Biochemist: The target is an FeS cluster biogenesis domain-containing protein from Gammaproteobacteria, possibly just one domain of it, and the binder is a nanobody.

Target sequence: MITVSPAAAEQIRKSAEETDAEGMCLRVAARVTPDEALDYGMGFDDPRDDDLRNTSEGIDIVVAPSSADLLHGTHIDYVQLETGEYNFIFQNPNDPAQKPIKE

Starting nanobody: QVQLVESGGGSVQAGGSLRLSCAASGTISSIYNMGWFRQAPGKEREGVAALSTRDGSTYYADSVKGRFTVSLDNAKNTVYLQMNSLKPEDTALYYCAATRRPLLYGFYEEGIDYWGQGTQVTVSA

Here is the predicted structure of the unmutated complex.
């Protein structure tokens, strides 16, 4: 359902160690912005009874039902941005900002 | 258990300023992040600004960068939102929010453990 790259998984594990959140699930969330794109969020959390759950690269991922359709098929990577800084990116076929313009 | 109580909402003309306050009480040592969400009529609630109580790092939504400033008074366990250069689009019910767990990316509703009751901000043209 949601996947992470090996690079993203490594950074997630590093962040879990640094924040004393080892062994916790990674919660991934999305909402629609007024600009027809998605805002993404991630953080460490305990699983909830109604979460959708999958594992990718050893990361236990949880998604609330309200975000599930928005996030279906998302691949999370950790890459160097044009600024030179590294950050997470969300490659998501459901995100209108990531679809090519068709005319 | 944490209680969050907002204040400072009101009406102002476009270009004006307001400062929101949110006082935290209860088991405040459990709070990792504090910040603000807002919900305009007919819209989903969106993250506005947040601050980590651990290292003071901040988050701002793109729509408010350069205009809003989040800050924390540790002695009073109070987070503030200074809102400058207000626009009619900033009209919303503003909620104080807090997390018990670290955030890794963004400031999102599903990660919030404690909510305030909301305070209304209205910006007239």
């Amino acid at each position: 359902m949601i996947t992470v790259s090996p690079a993203a998984a490594e950074q997630i594990r590093k962040s879990a160690e640094e924040t004393d959140a080892e062994g916790m699930c990674l919660r991934v969330a999305a909402r629609v912005t007024p600009d027809e794109a998605l805002d993404y969020g991630m953080g460490f959390d305990d699983p909830r009874d109604d979460d959708l759950r999958n594992t990718s690269e050893g990361i236990d991922i949880v998604v609330a039902p309200s975000s599930a359709d928005l996030l279906h098929g998302t691949h999370i990577d950790y890459v160097q941005l044009e600024t030179g800084e590294y950050n997470f990116i969300f490659q998501n076929p459901n995100d209108p900002a990531q679809k090519p313009i068709k005319e | 258990q944490v209680q969050l109580v907002e204040s400072g909402g009101g009406s102002v003309q476009a270009g004006g300023s307001l400062r929101l306050s949110c006082a935290a009480s209860g088991t405040i040592s459990s709070i990792y992040n504090m910040g603000w969400f807002r919900q305009a009529p007919g819209k989903e609630r969106e993250g506005v600004a947040a601050l980590s109580t651990r290292d003071g790092s901040t988050y701002y939504a793109d729509s408010v960068k350069g205009r809003f400033t989040v800050s924390l008074d540790n002695a009073k366990n109070t987070v503030y939102l200074q809102m400058n250069s207000l626009k009619p689009e900033d009209t919303a019910l503003y909620y104080c929010a807090a997390t018990r767990r670290p955030l890794l990316y963004g400031f999102y509703e599903e990660g919030i453990d404690y909510w305030g009751q909301g305070t209304q901000v209205t910006v007239s043209a």

Where is the site?

Structural biologist: It centres on the target's strand from Y40 to D45, with the hydrophobic F88 and F90 nearby and charged residues around the rim. The nanobody binds mainly through CDR3, while its framework E46 forms a salt bridge with target R31. Numbering is sequential along each chain, not an antibody scheme. All the structures and outcomes here are computed predictions, untested by experiment.

Biochemist: Start with L104D in CDR3. What does the leucine touch?

Structural biologist: It rests against target M42 and F88 and makes a backbone hydrogen bond with M42. With aspartate, predicted affinity is far lower, and no reliable pose emerges. Burying a charge among hydrophobic side chains is probably too costly.

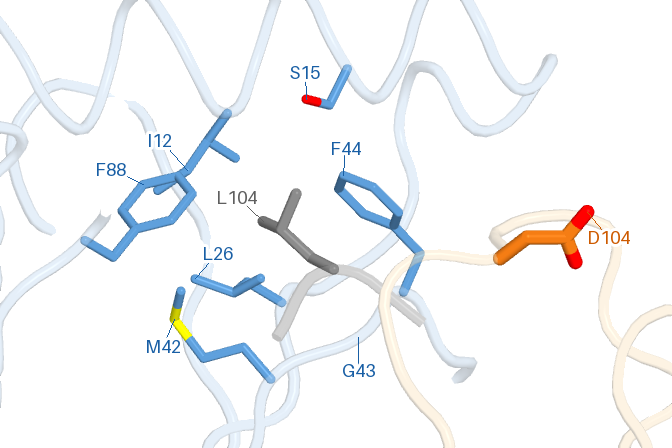
L104D is overlaid on the earlier pose near M42, F44 and F88, with the old side chain gray, the new one orange and target residues blue. Dashes in these pictures mark polar contacts in a single prediction; the discussion ignores those that don't recur across predictions.

Biochemist: What about P102L + L103G?

Structural biologist: The binder's P102 lies against target T19 and shares a backbone hydrogen bond with F44, while L103 only grazes M42 and G43. This variant is a much poorer predicted binder, with no dependable placement. Both edits free up the backbone, which may unsettle the loop.

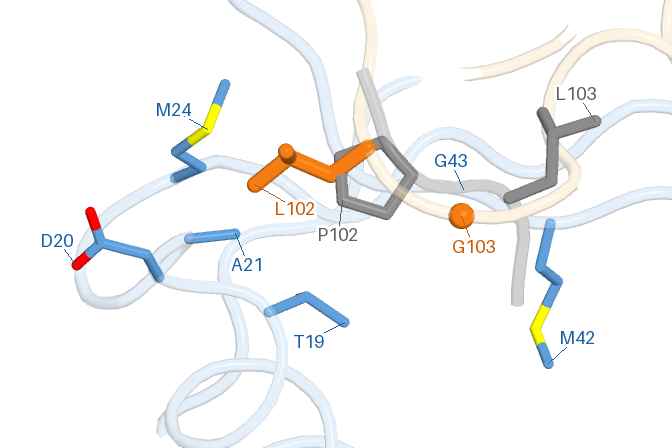
P102L + L103G is overlaid on the earlier pose beside target T19, A21, M42 and G43.

Biochemist: And L104K + Y105F?

Structural biologist: Next to L104, the binder's Y105 contacts target Y40, M42, F88 and F90, and also hydrogen-bonds to M42 through the backbone. The predicted effect is strongly negative, and the pose is uncertain. I suspect the charge at 104 again, though the lost tyrosine hydroxyl isn't tested separately.

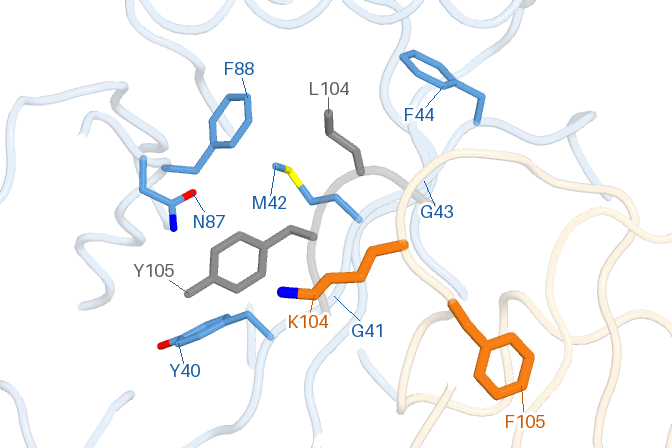
L104K + Y105F is overlaid on the earlier pose near target Y40, M42 and F88.

Biochemist: How does P102I fare alone?

Structural biologist: It replaces the proline by target T19 and F44, and it is far inferior by the score. No convincing complex forms. Isoleucine is hydrophobic too, so what matters may be proline's compact ring and its restraint on the backbone.

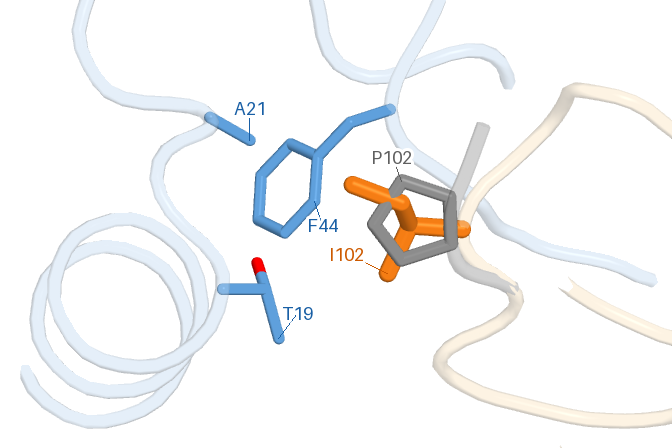
P102I is shown with target T19, A21 and F44.

Biochemist: What happens with Y105I?

Structural biologist: This removes the aromatic ring from target Y40, M42, F88 and F90. The variant is a better predicted binder and becomes the template. Isoleucine contacts G41, M42 and F88 and keeps the backbone bond to M42. A smaller aliphatic side chain may fit this hydrophobic patch more comfortably.

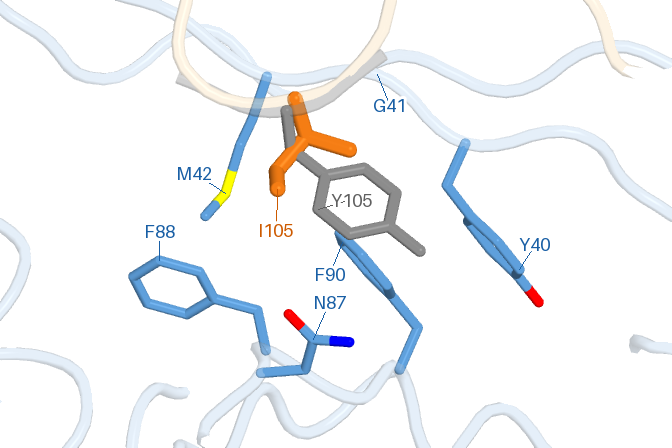
Y105I is shown among target Y40, G41, M42, F88 and F90.

Biochemist: On that template, what does R101H do?

Structural biologist: The binder's R101 lies along target M24, F44 and D45 and forms a salt bridge with D46. Predicted affinity is about unchanged, so the template stays. Histidine still touches M24 and D45 and hydrogen-bonds to D46, which suggests a full positive charge is dispensable here.

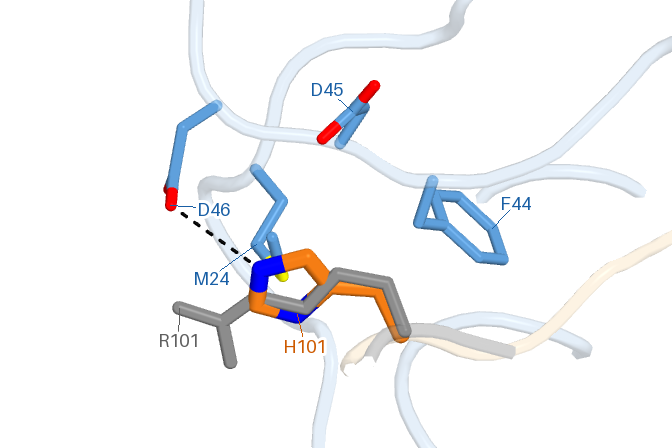
R101H is shown with target M24, F44, D45 and D46.

Biochemist: Take P102Y + I105H.

Structural biologist: In this template P102 nestles against target T19, A21 and F44, and I105 against G41, M42 and F88. The pair is much inferior by the score and yields no trustworthy pose. Either a bulky ring at 102 or a polar one at 105 could be responsible.

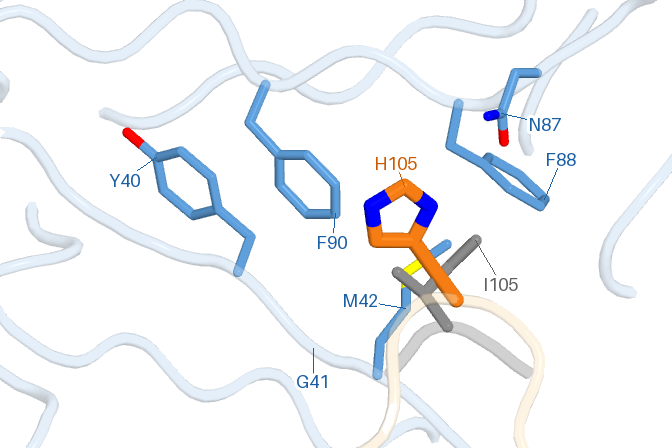
The I105H edit is shown near target Y40, M42, F88 and F90.

Biochemist: What of I105Y + Y108W?

Structural biologist: One edit restores the original tyrosine by target M42. The other replaces Y108, which covers R27, A29, G41 and M42 and hydrogen-bonds to the G43 backbone. Predicted affinity is much lower. Tryptophan loses R27 and the G43 bond. Binder E110 loses its hydrogen bond to target R48, and binder E44 replaces E46 as the partner of R31. The larger ring may shift the nanobody, though the reversal at 105 probably costs something too.

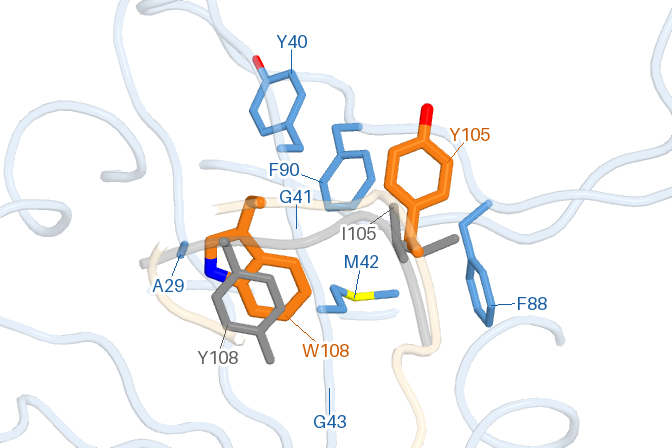
I105Y + Y108W is shown with target A29, Y40, M42, G43 and F88.

Biochemist: And P102Y by itself?

Structural biologist: Here only the proline against target T19, A21 and F44 changes. The predicted effect is strongly negative, with no well-defined pose. This edit could therefore account for the earlier result with I105H, leaving that histidine unjudged.

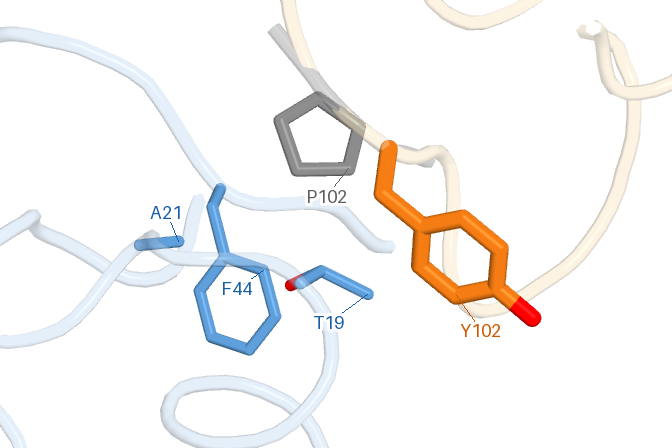
P102Y is shown beside target T19, A21 and F44.

Biochemist: How about P102S + E110Q?

Structural biologist: Besides the proline, this alters the binder's E110, which touches target A29 and hydrogen-bonds to S66, S67 and, through backbone, R48. It is a far poorer predicted binder. Serine keeps T19 and the F44 backbone bond but no longer packs against A21 or F44, and glutamine loses S67. A neutral amide is generally a weaker acceptor than a carboxylate, so both edits may contribute.

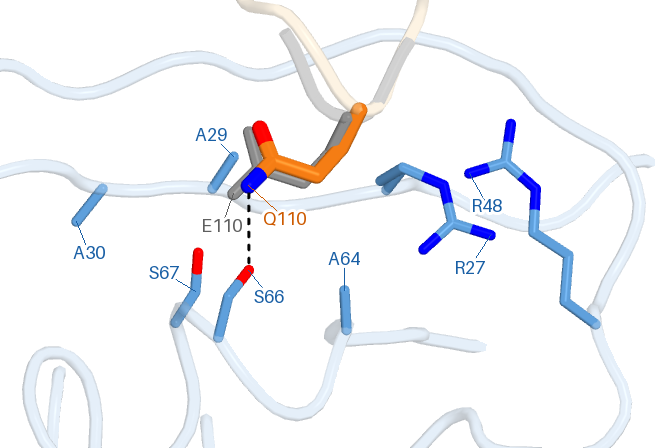
The E110Q edit is shown with target A29, R48, S66 and S67.

Biochemist: What does Y108D give?

Structural biologist: The tyrosine spans target R27, A29, G41 and M42 and bonds to G43. Predicted affinity falls a long way, and the binder has no reliable placement. Despite the nearby R27, a short charged side chain probably cannot replace a ring lying over small, nonpolar residues.

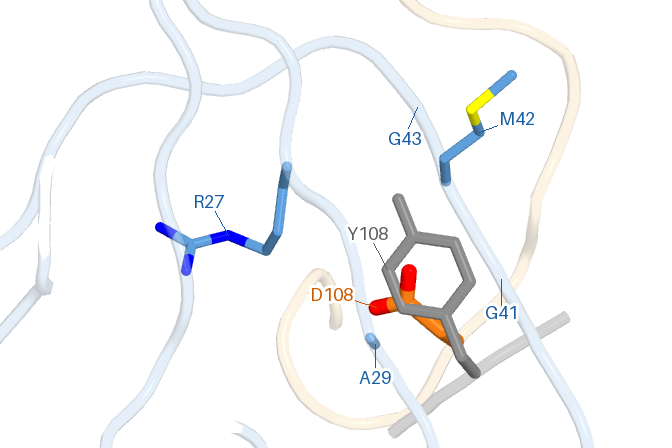
Y108D is overlaid on the earlier pose by target R27, A29, G41 and G43.

Biochemist: Consider R101H + G111A.

Structural biologist: R101 pairs with target D46, and the binder's G111 just brushes R27, D45 and R48. This variant is superior by the score and is the new template. Histidine makes the same contacts as before, and alanine has no consistent target contact. Since R101H alone is neutral, the gain points to G111A, alone or in concert with it. The contacts don't explain this, but alanine may stiffen the loop.

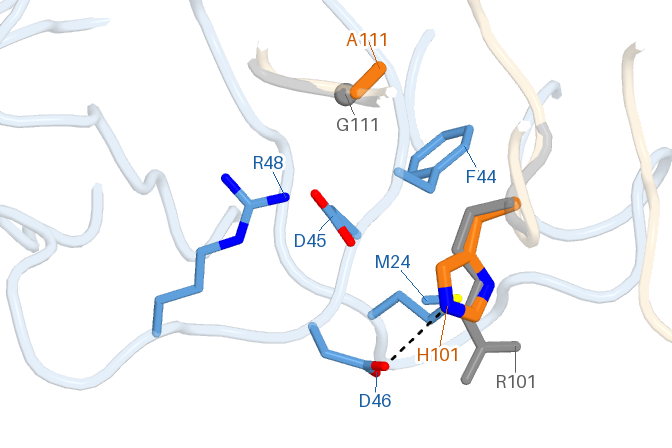
R101H + G111A is shown with target M24, D45, D46 and R48.

Biochemist: What about Y32P + P102A?

Structural biologist: The binder's Y32, in CDR1, only skims target T19, which P102 contacts along with A21 and F44. The predicted effect is large and negative. P32 makes no lasting contact, and alanine, like serine, keeps just T19 and the F44 backbone bond. Lost packing at 102 is a plausible cause, though a proline could also distort CDR1.

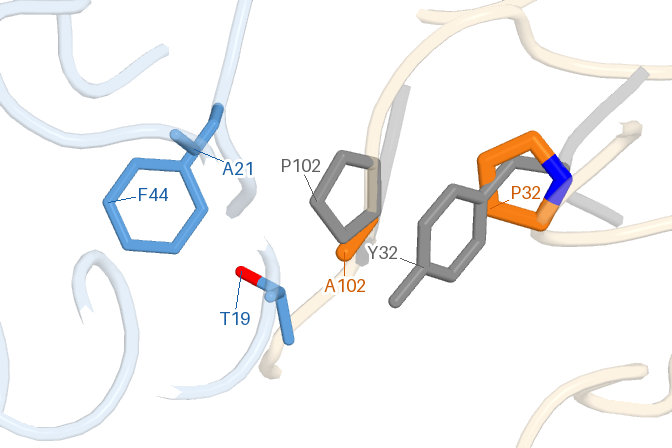
Y32P + P102A is shown near target T19, A21 and F44.

Biochemist: And P102K + G106N?

Structural biologist: That changes the same proline and the binder's G106, which has only a glancing contact with target Y40. The result is a much poorer predicted binder. Lysine touches T19 and F44 but not A21, and asparagine gains a hydrogen bond to the Y40 backbone. Meanwhile H101 loses its bond to target D46, and E110 its bond to S66. Replacing a proline and a glycine may reshape the loop at those neighbours' expense.

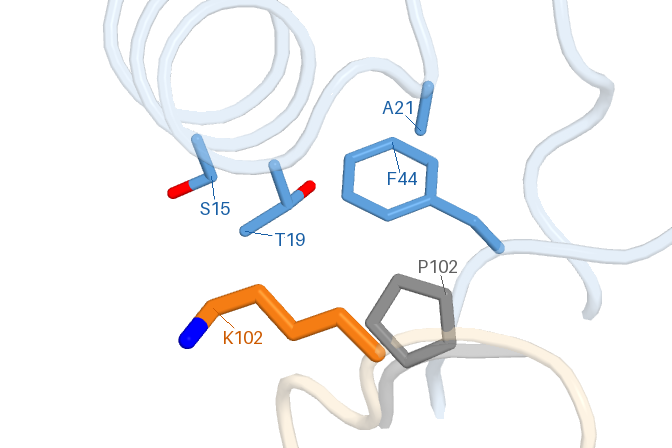
The P102K edit is shown with target S15, T19, A21 and F44.

Biochemist: How does I105L + Y108F compare?

Structural biologist: I105 currently contacts target M42, F88 and F90, and Y108 has its hydrogen bond to G43. Predicted affinity is higher, and both edits enter the template. Leucine touches Y40, M42 and F90 and retains the backbone bond. Phenylalanine keeps R27, A29, G41 and M42 without the G43 bond, and H101 gains contact with F44. The ring at 108 seems to matter more than its hydroxyl, but neither edit can be credited separately.

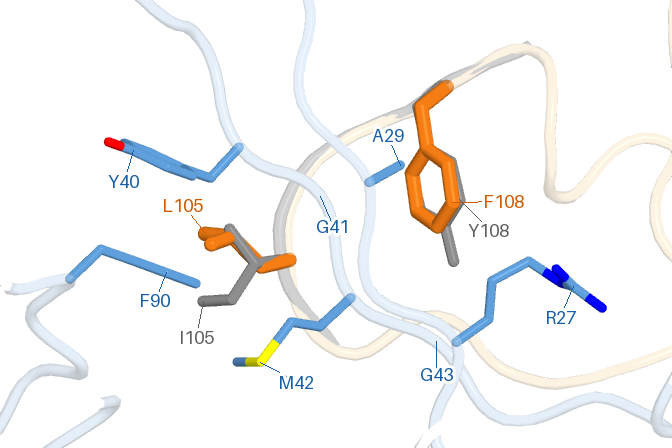
I105L + Y108F is shown with target R27, A29, Y40, M42 and F90.

Biochemist: What happens with Y32V + L105A?

Structural biologist: Y32 is at the fringe by target T19, while L105 sits against Y40, M42 and F90. By the score, the variant is far inferior. Valine has no persistent contact, and alanine keeps only the M42 backbone bond. H101 also loses its bond to D46, and E110 its bond to S67. Alanine is probably too small for the patch, although the CDR1 edit may add to the loss.

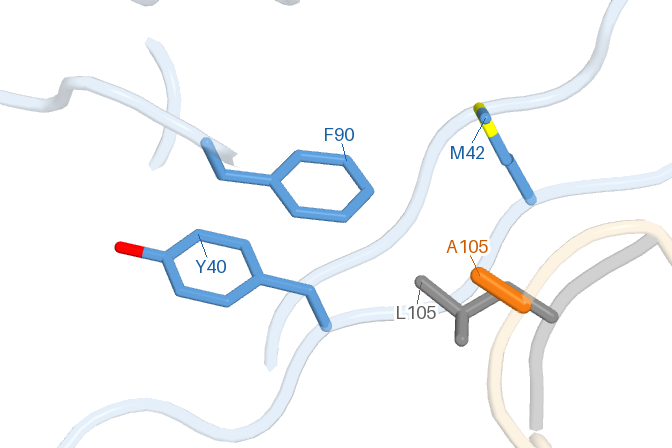
The L105A edit is shown with target Y40, M42 and F90.

Biochemist: And L104Y + L105V?

Structural biologist: The two leucines share target M42, with L104 also on F88 and L105 on Y40 and F90. Predicted affinity is far lower. Tyrosine leaves F88 and reaches S15, L26, G43 and F44, while valine keeps leucine's partners and adds G41. But binder E46 loses R31, H101 its D46 bond, and P102 its contact with A21. The bulkier residue at 104 may gain contacts by displacing the rest of the interface, though valine's part is unresolved.

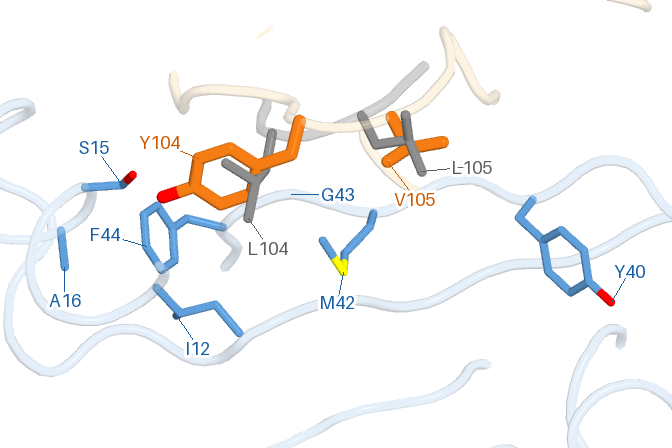
L104Y + L105V is shown with target S15, Y40, M42, G43 and F44.

Biochemist: What about Y32N + I112E?

Structural biologist: Both binder residues are peripheral, Y32 grazing target T19 and I112 grazing R48. The predicted effect is strongly negative, with no credible pose. Such light contacts don't explain that, but these residues may help support CDR3.

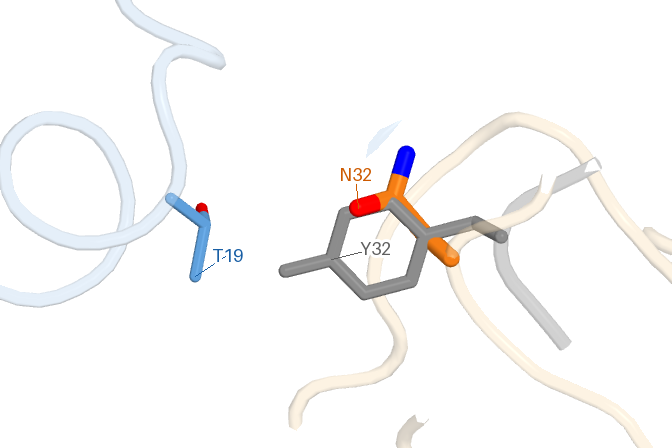
The Y32N edit is shown beside target T19.

Biochemist: Which design is best overall?

Structural biologist: The template carrying R101H + Y105L + Y108F + G111A. It is a far better predicted binder than the start, and its interface is modelled with confidence.

Final nanobody: QVQLVESGGGSVQAGGSLRLSCAASGTISSIYNMGWFRQAPGKEREGVAALSTRDGSTYYADSVKGRFTVSLDNAKNTVYLQMNSLKPEDTALYYCAATRHPLLLGFFEEAIDYWGQGTQVTVSA

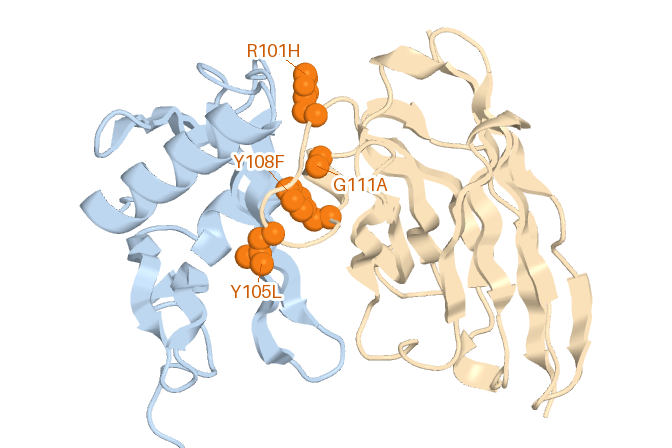
The final complex is shown with the target pale blue, the binder pale orange and the side chains that differ from the start as orange spheres.

Biochemist: So what does this target want from a binder?

Structural biologist: The predictions favor a CDR3 that follows the target's strand, with backbone hydrogen bonds from 102 to F44 and from 104 and 105 to M42. They favor proline at 102, leucine at 104, leucine or isoleucine at 105, and a phenylalanine or tyrosine ring at 108 over A29 and G41. Alanine suits 111, apparently indirectly.

Polar contacts line the rim. In the best design, binder R100 and H101 engage target D46, E110 bonds to S66, S67 and R48, and E46 pairs with R31. Binder D113 remains close to the like-charged target D45, and no variant tests that.

The predictions argue against replacing P102 or putting a charge at 104, or an aspartate at 108. With less certainty, because those edits come in pairs, they also disfavor larger rings at 104 or 108, alanine at 105, and changes to Y32, E110 or I112.